The target was Thioredoxin-1 from the melanogaster group.

Target sequence: MAGMQKKVIVVDSKNYFDKLIDDAGTSQYVLVEFFATWCGPCAMIGPRLEQLASDYFGRMLVLKIDVDLNEDLAVQYEVNSMPTFLIIKNRVTLIQFVGSNVDRVVNTVEKFVGKVEDSKEHKSKELPVKLP

Starting minibinder sequence: QLYVFRSPDITLVAYETPSGRVRVYPIGPDNPDPDTGKIQGGLAPYFRELERQGLPKDEIARRMLAKRRELAALYAARRRAA

Structure prediction before any mutation:
């Protein structure tokens, strides 16, 4: 479970997907990539998705769903192009978009969730407690 | 198996599942045709027919890309009329 907190989560069933969405609730955004192993842009975006999962830890979960292994989810969300992304909060899909390049994905995340620097923990400004 | 149909406008991927269902997906574009789902619904059976005829892969690709343009134009016209 520790690895899930800062990594892209690979979803292998609708039941698992639904649980993750319910657990995120109102406290976290959820970025979802519908991908396929034959999709070149999907593979190219992968490393940046891992970076997003790490950078937005605590504010946003990042999920990957293989459309060939999760046809029910692909039908449910009417996934018609590769790759397709969702941003979800409180069980509501805020946006569904095709993100064939990483800049579009990052820009969309920034629009809905905020910039990376906003998500970082900045506790250093509380430091000088020892020298009153 | 997996077929990839490339053009300057679009790249399509088509394949057959073990149950015999055909899937056709575009890769991108970032601003997809709003009728993509309907277009794919028309392309899937067309791909199966071309494959059944035993056409060479190059000919299947030309016909699939041409059919896609035809379906896109058809559905765009229907949207304007609605």
């Amino acid at each position: 479970m520790a690895g899930m907190q800062k990594k892209v989560i690979v979803v292998d069933s609708k039941n698992y997907f639904d649980k993750l969405i319910d657990d995120a609730g109102t406290s976290q955004y959820v970025l979802v990539e519908f991908f396929a192993t034959w999709c070149g842009p999907c593979a190219m975006i992968g490393p940046r998705l891992e970076q997003l999962a790490s950078d937005y830890f605590g504010r946003m979960l990042v999920l990957k769903i293989d459309v060939d292994l999760n046809e029910d989810l692909a039908v449910q969300y009417e996934v018609n192009s590769m790759p397709t992304f969702l941003i979800i909060k409180n069980r509501v899909t805020l946006i569904q978009f095709v993100g064939s390049n990483v800049d579009r994905v990052v820009n969309t995340v920034e629009k809905f969730v905020g910039k990376v620097e906003d998500s970082k923990e900045h506790k250093s400004k509380e430091l000088p407690v020892k020298l009153p | 198996q997996l077929y990839v149909f490339r053009s300057p406008d679009i790249t399509l991927v088509a394949y057959e599942t073990p149950s015999g269902r055909v899937r056709v997906y575009p890769i991108g574009p970032d601003n997809p045709d709003p009728d993509t789902g309907k277009i794919q619904g028309g392309l899937a059976p067309y791909f199966r027919e071309l494959e059944r005829q035993g056409l060479p892969k190059d000919e299947i690709a030309r016909r699939m890309l041409a059919k896609r343009r035809e379906l896109a134009a058809l559905y765009a016209a229907r949207r304007r009329a609605a």

Every structure and every change in binding described here was computed, not measured.

The first mutant changed the binder's P to F at position 26 and T to A at position 36, and its predicted association with the target was favored over that of the starting design. In strand 3, F26 kept the backbone hydrogen bond to target M82 and added one to target N80, plausibly because it has the amide hydrogen that proline lacks. In helix 1, A36 only grazed target N80, where threonine had packed. Neither mutation was tested alone, and both entered the template, the best design so far.

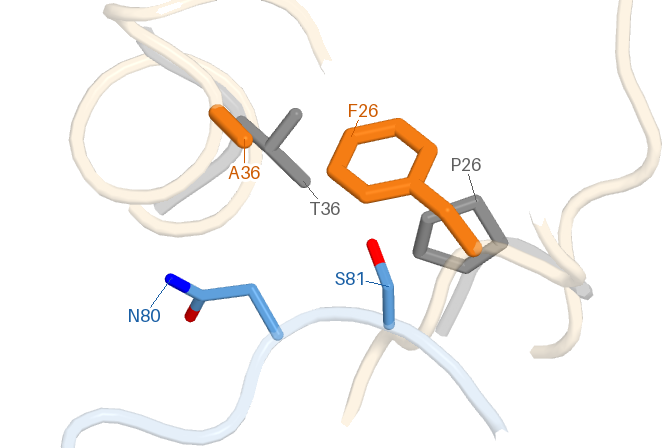
P to F at position 26 and T to A at position 36 beside target N80 and S81, with old side chains gray, new ones orange and target residues blue. Throughout, dashed lines are the polar contacts of just the one model drawn; the description keeps to bonds found in a majority of the models.

With G to A at position 28 and Q to T at position 40, the target was expected to be held more weakly. A28 kept the backbone bond to target M82 but lost glycine's bond to target S81, while T40 settled against target N80. Binder D30 also lost contacts with target S100 and R104. The template stayed unchanged.

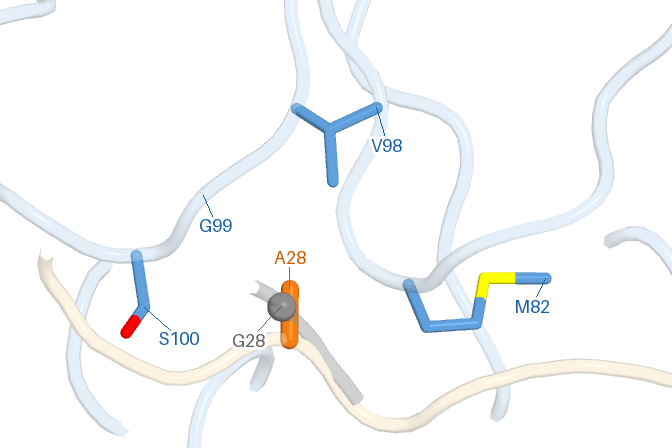
G to A at position 28, with target M82, V98, G99 and S100.

Changing V to L at position 13, F to R at position 26 and N to D at position 31 greatly weakened predicted binding. In the template, V13 had rested on target W38, F26 had paired with the target backbone, and N31 had grazed target R104. The mutant could not be placed reliably on the target, so no contacts explained the loss.

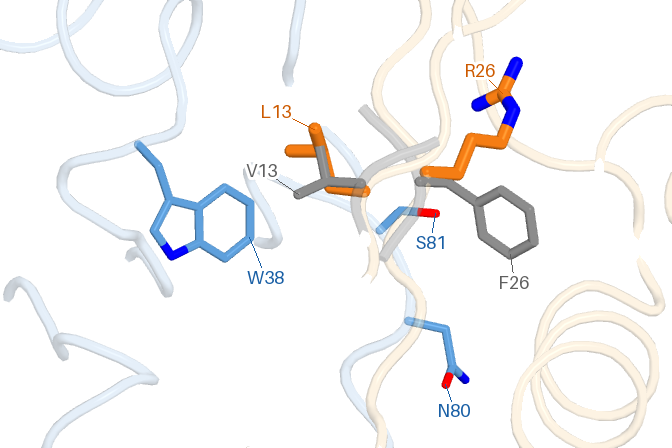
F to R at position 26 and V to L at position 13, with target W38, N80 and S81.

For the binder carrying V to I at position 24, G to A at position 28 and E to V at position 51, modelled association was favored over the template. The new methyl of A28 met target P41, while binder I27 gained packing against target M82, and binder P29 against target S81 and V98. Position 24 still only brushed target N80, and position 51 made no lasting contact. All three mutations were carried forward.

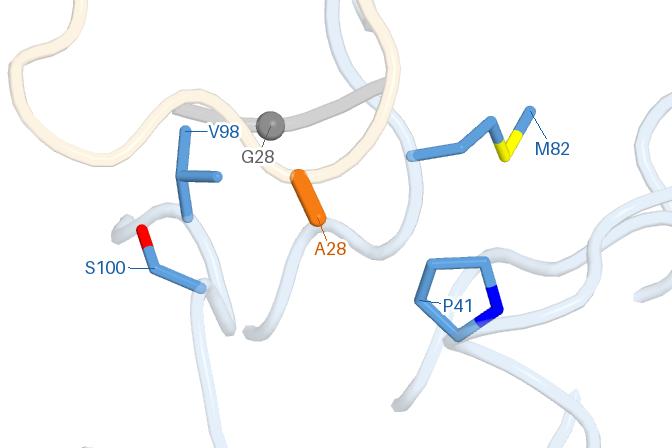
G to A at position 28, with target P41, M82, V98 and S100.

Had L to E at position 2, R to K at position 21 and A to R at position 36 been adopted, the predicted hold on the target would have been far weaker. E2 still lay against target W38, K21 lost arginine's faint contact with target E71, and R36 added a hydrogen bond to target N80. Replacing leucine with a carboxylate beside the indole may have been costly, but that mutation was not isolated.

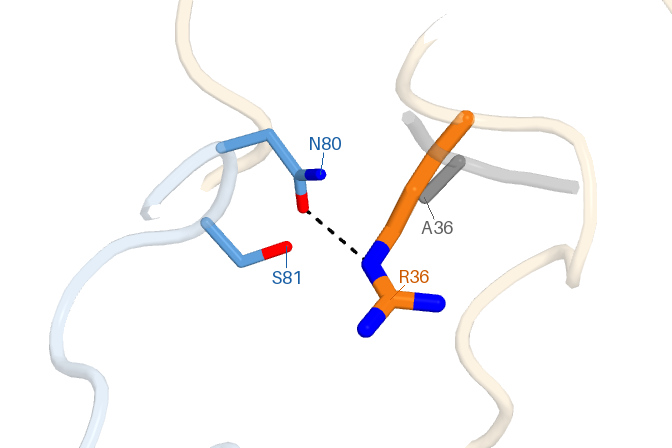
A to R at position 36, with target N80 and S81.

Changing A to G at position 28 and P to A at position 32 weakened computed binding. G28 lost both the packing against target P41 and the backbone bond to target M82, whereas A32 still touched target V98 as proline had. The contacts thus pointed more toward position 28.

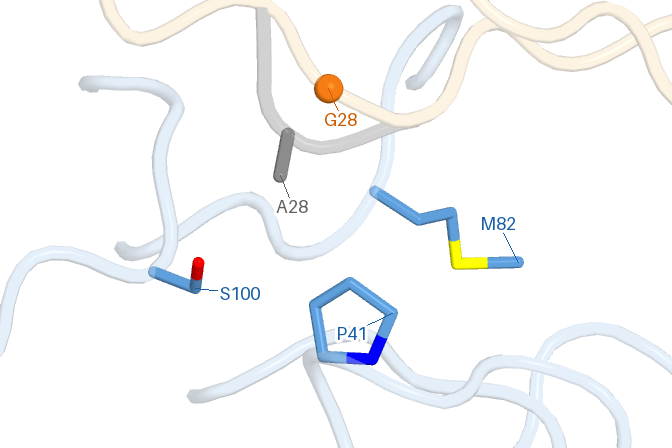
A to G at position 28, with target P41, M82 and S100.

For the mutant with F to Q at position 26, predicted association was on par with the template. Glutamine kept the backbone bonds to target N80 and M82 and the packing against target S81, suggesting that the aromatic ring was dispensable. The template retained F26.

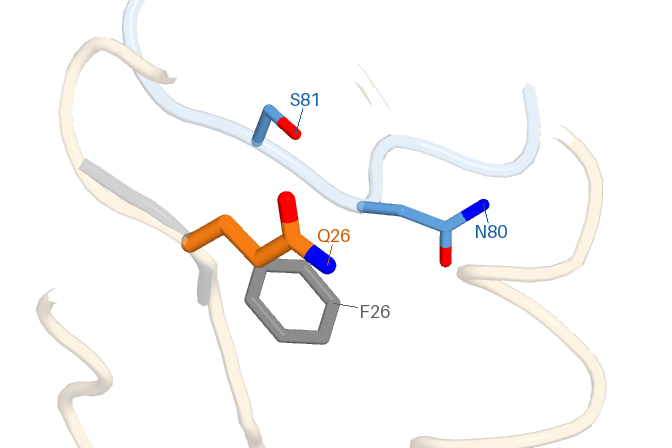
F to Q at position 26, with target N80 and S81.

With Y to H at position 25, the target was expected to be held far more weakly. The tyrosine had reached from strand 3 across target W38, V67, V79, N80 and M82, of which histidine kept only W38 and M82. The salt bridge from binder R23 to target E71 also disappeared. The smaller, more polar ring probably covered this largely hydrophobic patch poorly.

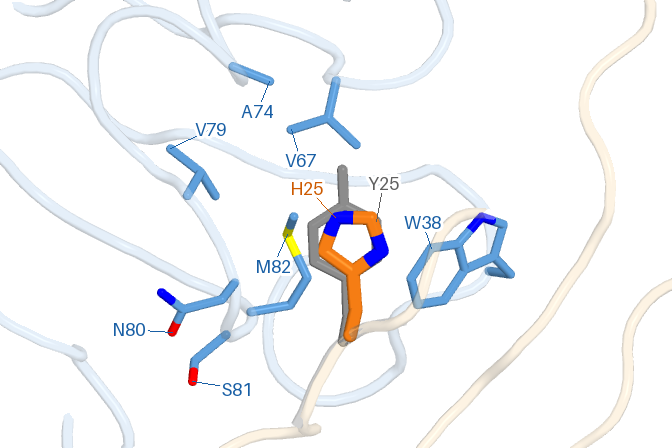
Y to H at position 25, with target W38, V67, A74, V79, N80, S81 and M82.

On its own, F to R at position 26 left predicted binding about as it was, and was not adopted. The backbone bonds to target N80 and M82 survived, while packing against target S81 and binder R23's salt bridge were lost at no evident net cost. The earlier large loss involving R26 therefore more likely arose from L13, D31 or the combination, although the template had since changed.

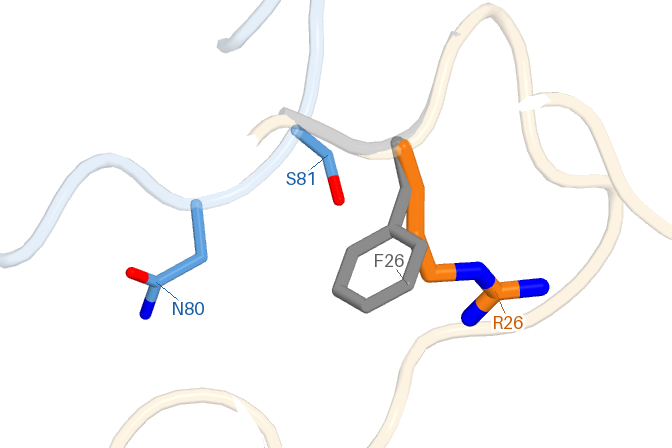
F to R at position 26, with target N80 and S81.

For the binder carrying only A to G at position 28, modelled association was disfavored relative to the template. The backbone bond to target M82 remained, but the contact with target P41 vanished, as did the packing that binder I27 and P29 had gained. Renewed contacts from binder D30 to target S100 and R104 did not compensate. The methyl evidently helped in this template, perhaps by seating the whole loop.

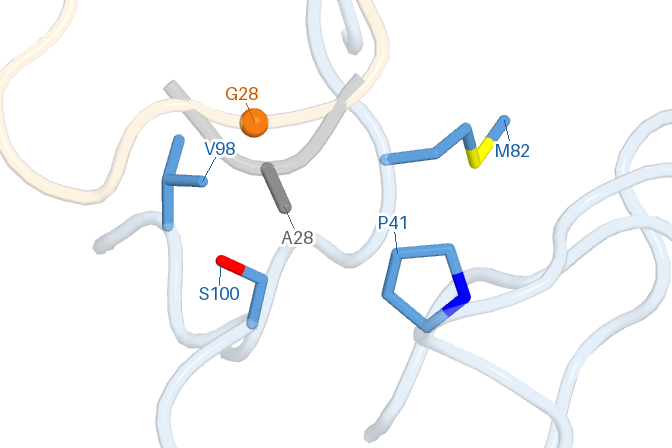
A to G at position 28, with target P41, M82, V98 and S100.

With F to W at position 26 and Q to M at position 40, the target was predicted to be held about equally tightly. W26 reproduced phenylalanine's contacts. M40 stayed against target N80 but lacked glutamine's hydrogen bond to the backbone of target V79. Neither mutation was kept.

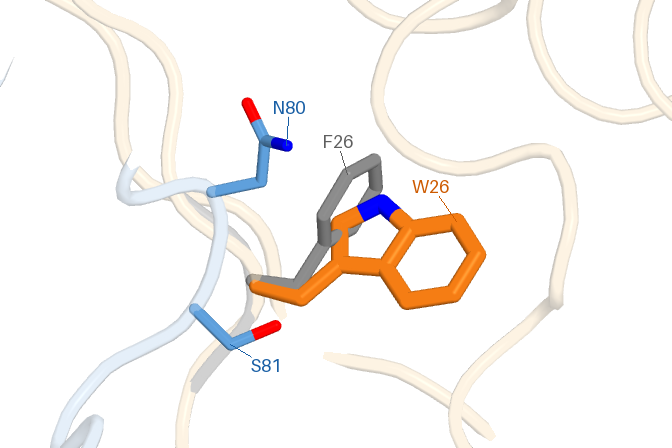
F to W at position 26, with target N80 and S81.

The single mutation Q to T at position 40 strengthened predicted binding and entered the template. Glutamine had bonded to the backbone of target V79 and leaned on target N80. Threonine instead hydrogen-bonded to that asparagine, and its shorter side chain may have been less costly to fix in place. T40 and A28 had been disfavored as a pair in an earlier template, a difference the contacts did not clearly explain.

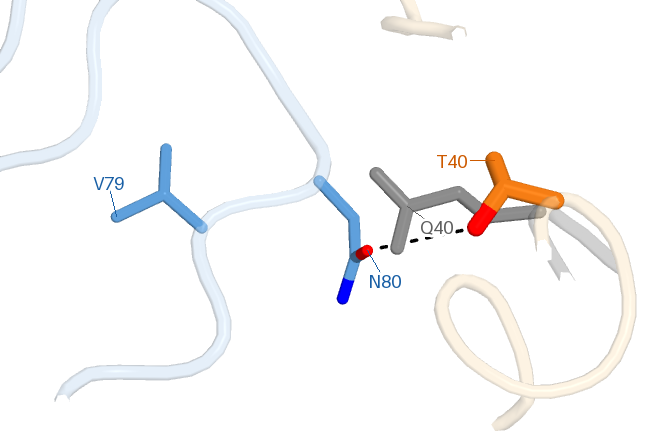
Q to T at position 40, with target V79 and N80.

For the mutant combining Y to W at position 15, R to E at position 21 and P to A at position 32, computed association was strongly disfavored. W15 still touched target D68 but lost tyrosine's hydrogen bond to it, along with the packing against target W38. E21 gave up a salt bridge to target E71, and A32 scarcely reached target V98. Any of these losses could have contributed.

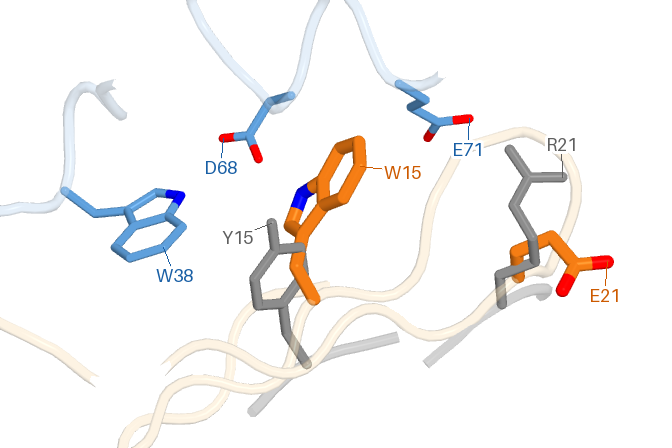
Y to W at position 15 and R to E at position 21, with target W38, D68 and E71.

With R to E at position 21 alone, the expected hold on the target was about as tight as before, and the template kept R21. The salt bridge to target E71 disappeared again, while binder P29 gained a backbone bond to target S100. This tolerance of charge reversal suggested that the preceding loss involved position 15, position 32 or both.

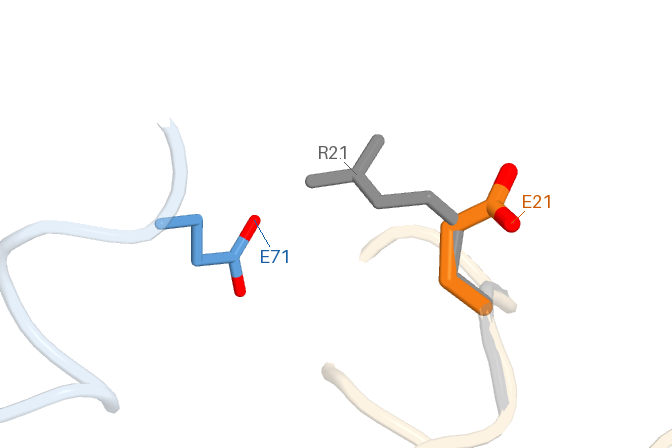
R to E at position 21, with target E71.

Changing P to G at position 29 greatly weakened modelled binding. Proline had nestled against target S81 and V98, whereas glycine only skimmed target G99 and S100. Binder A28 also shifted from target P41 to target V98. The proline ring probably supplied both packing surface and the stiffness that positioned its neighbor.

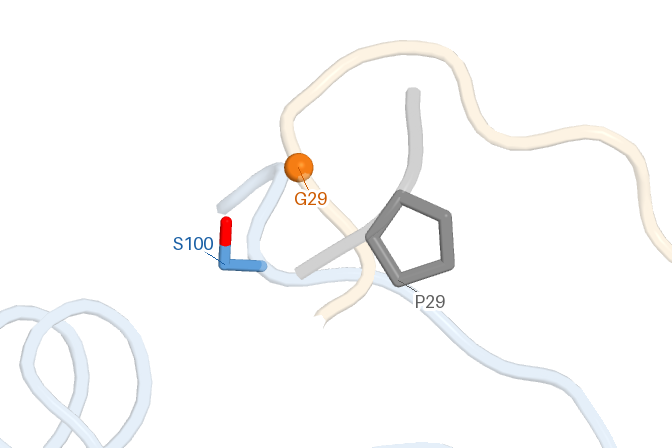
P to G at position 29 near target S100, with the old binder laid onto the new pose.

For the binder carrying F to Y at position 26, predicted association was on par with the template, which stayed unchanged. Tyrosine made the same backbone bonds to target N80 and M82 and the same contact with target S81, and its hydroxyl added no interaction with the target.

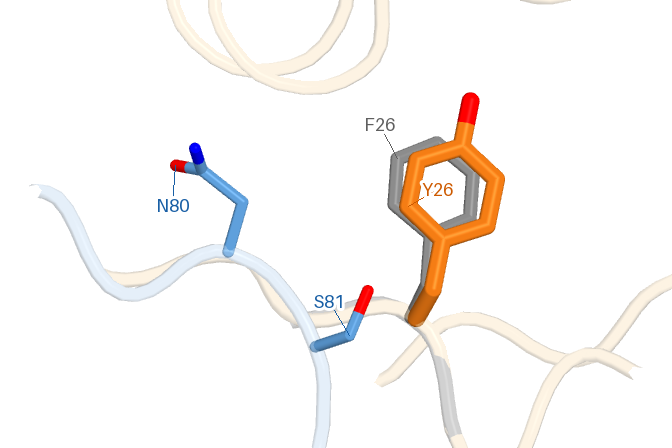
F to Y at position 26, with target N80 and S81.

Had Y to M at position 15 and T to Y at position 17 been adopted, the predicted hold on the target would have been weaker. M15 lost contact with target W38 and only grazed target D68. Where threonine had scarcely reached target E71, Y17 lay against target V67, D68 and E71 and bonded to the V67 backbone. These gains apparently did not make up for losing binder Y15.

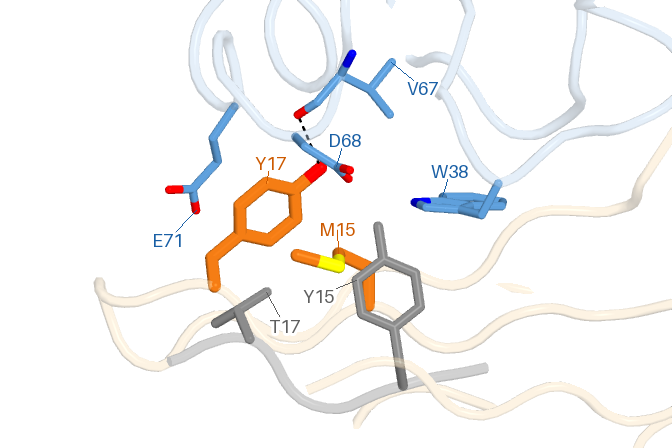
T to Y at position 17 and Y to M at position 15, with target W38, V67, D68 and E71.

The best design overall was the template carrying I24, F26, A28, A36, T40 and V51. It was predicted to bind far better than the starting design, and its interface was modelled with confidence.

Final sequence: QLYVFRSPDITLVAYETPSGRVRIYFIAPDNPDPDAGKITGGLAPYFRELVRQGLPKDEIARRMLAKRRELAALYAARRRAA

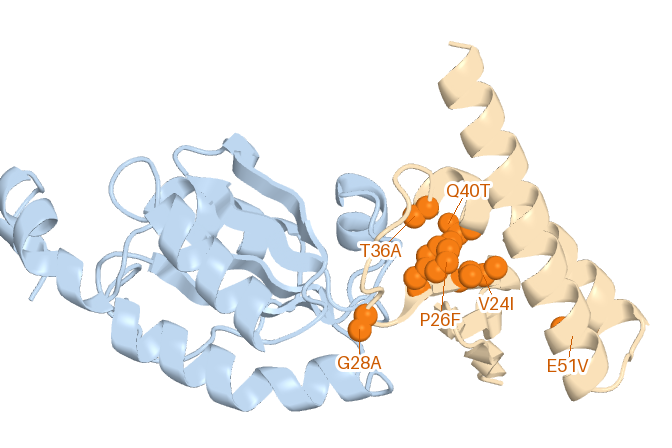
The whole final complex, with the target pale blue, the binder pale orange and the side chains that differ from the start as orange spheres.

The predictions favored a binder that paired strand 3 with the backbone of target N80 and M82 and covered the hydrophobic surface around target W38. Binder Y25 had the broadest reach over that surface. Binder L2, V13, Y15 and I27 also met target W38, with Y15 hydrogen-bonding to target D68, although none of these was mutated alone. Binder position 26 seemed to need a backbone amide hydrogen more than a particular side chain, since F, Q, R, W and Y fared alike.

In the binder's following loop, the predictions favored alanine at position 28 against target P41 and proline at position 29 against target S81 and V98. In the helix they favored threonine at position 40, bonded to target N80. Individual salt bridges to target E71 appeared dispensable. The clearest changes to avoid were histidine at position 25 and glycine at position 28 or 29. Evidence from combined mutations also argued, less firmly, against replacing binder Y15, placing an acid at position 2 or enlarging position 13.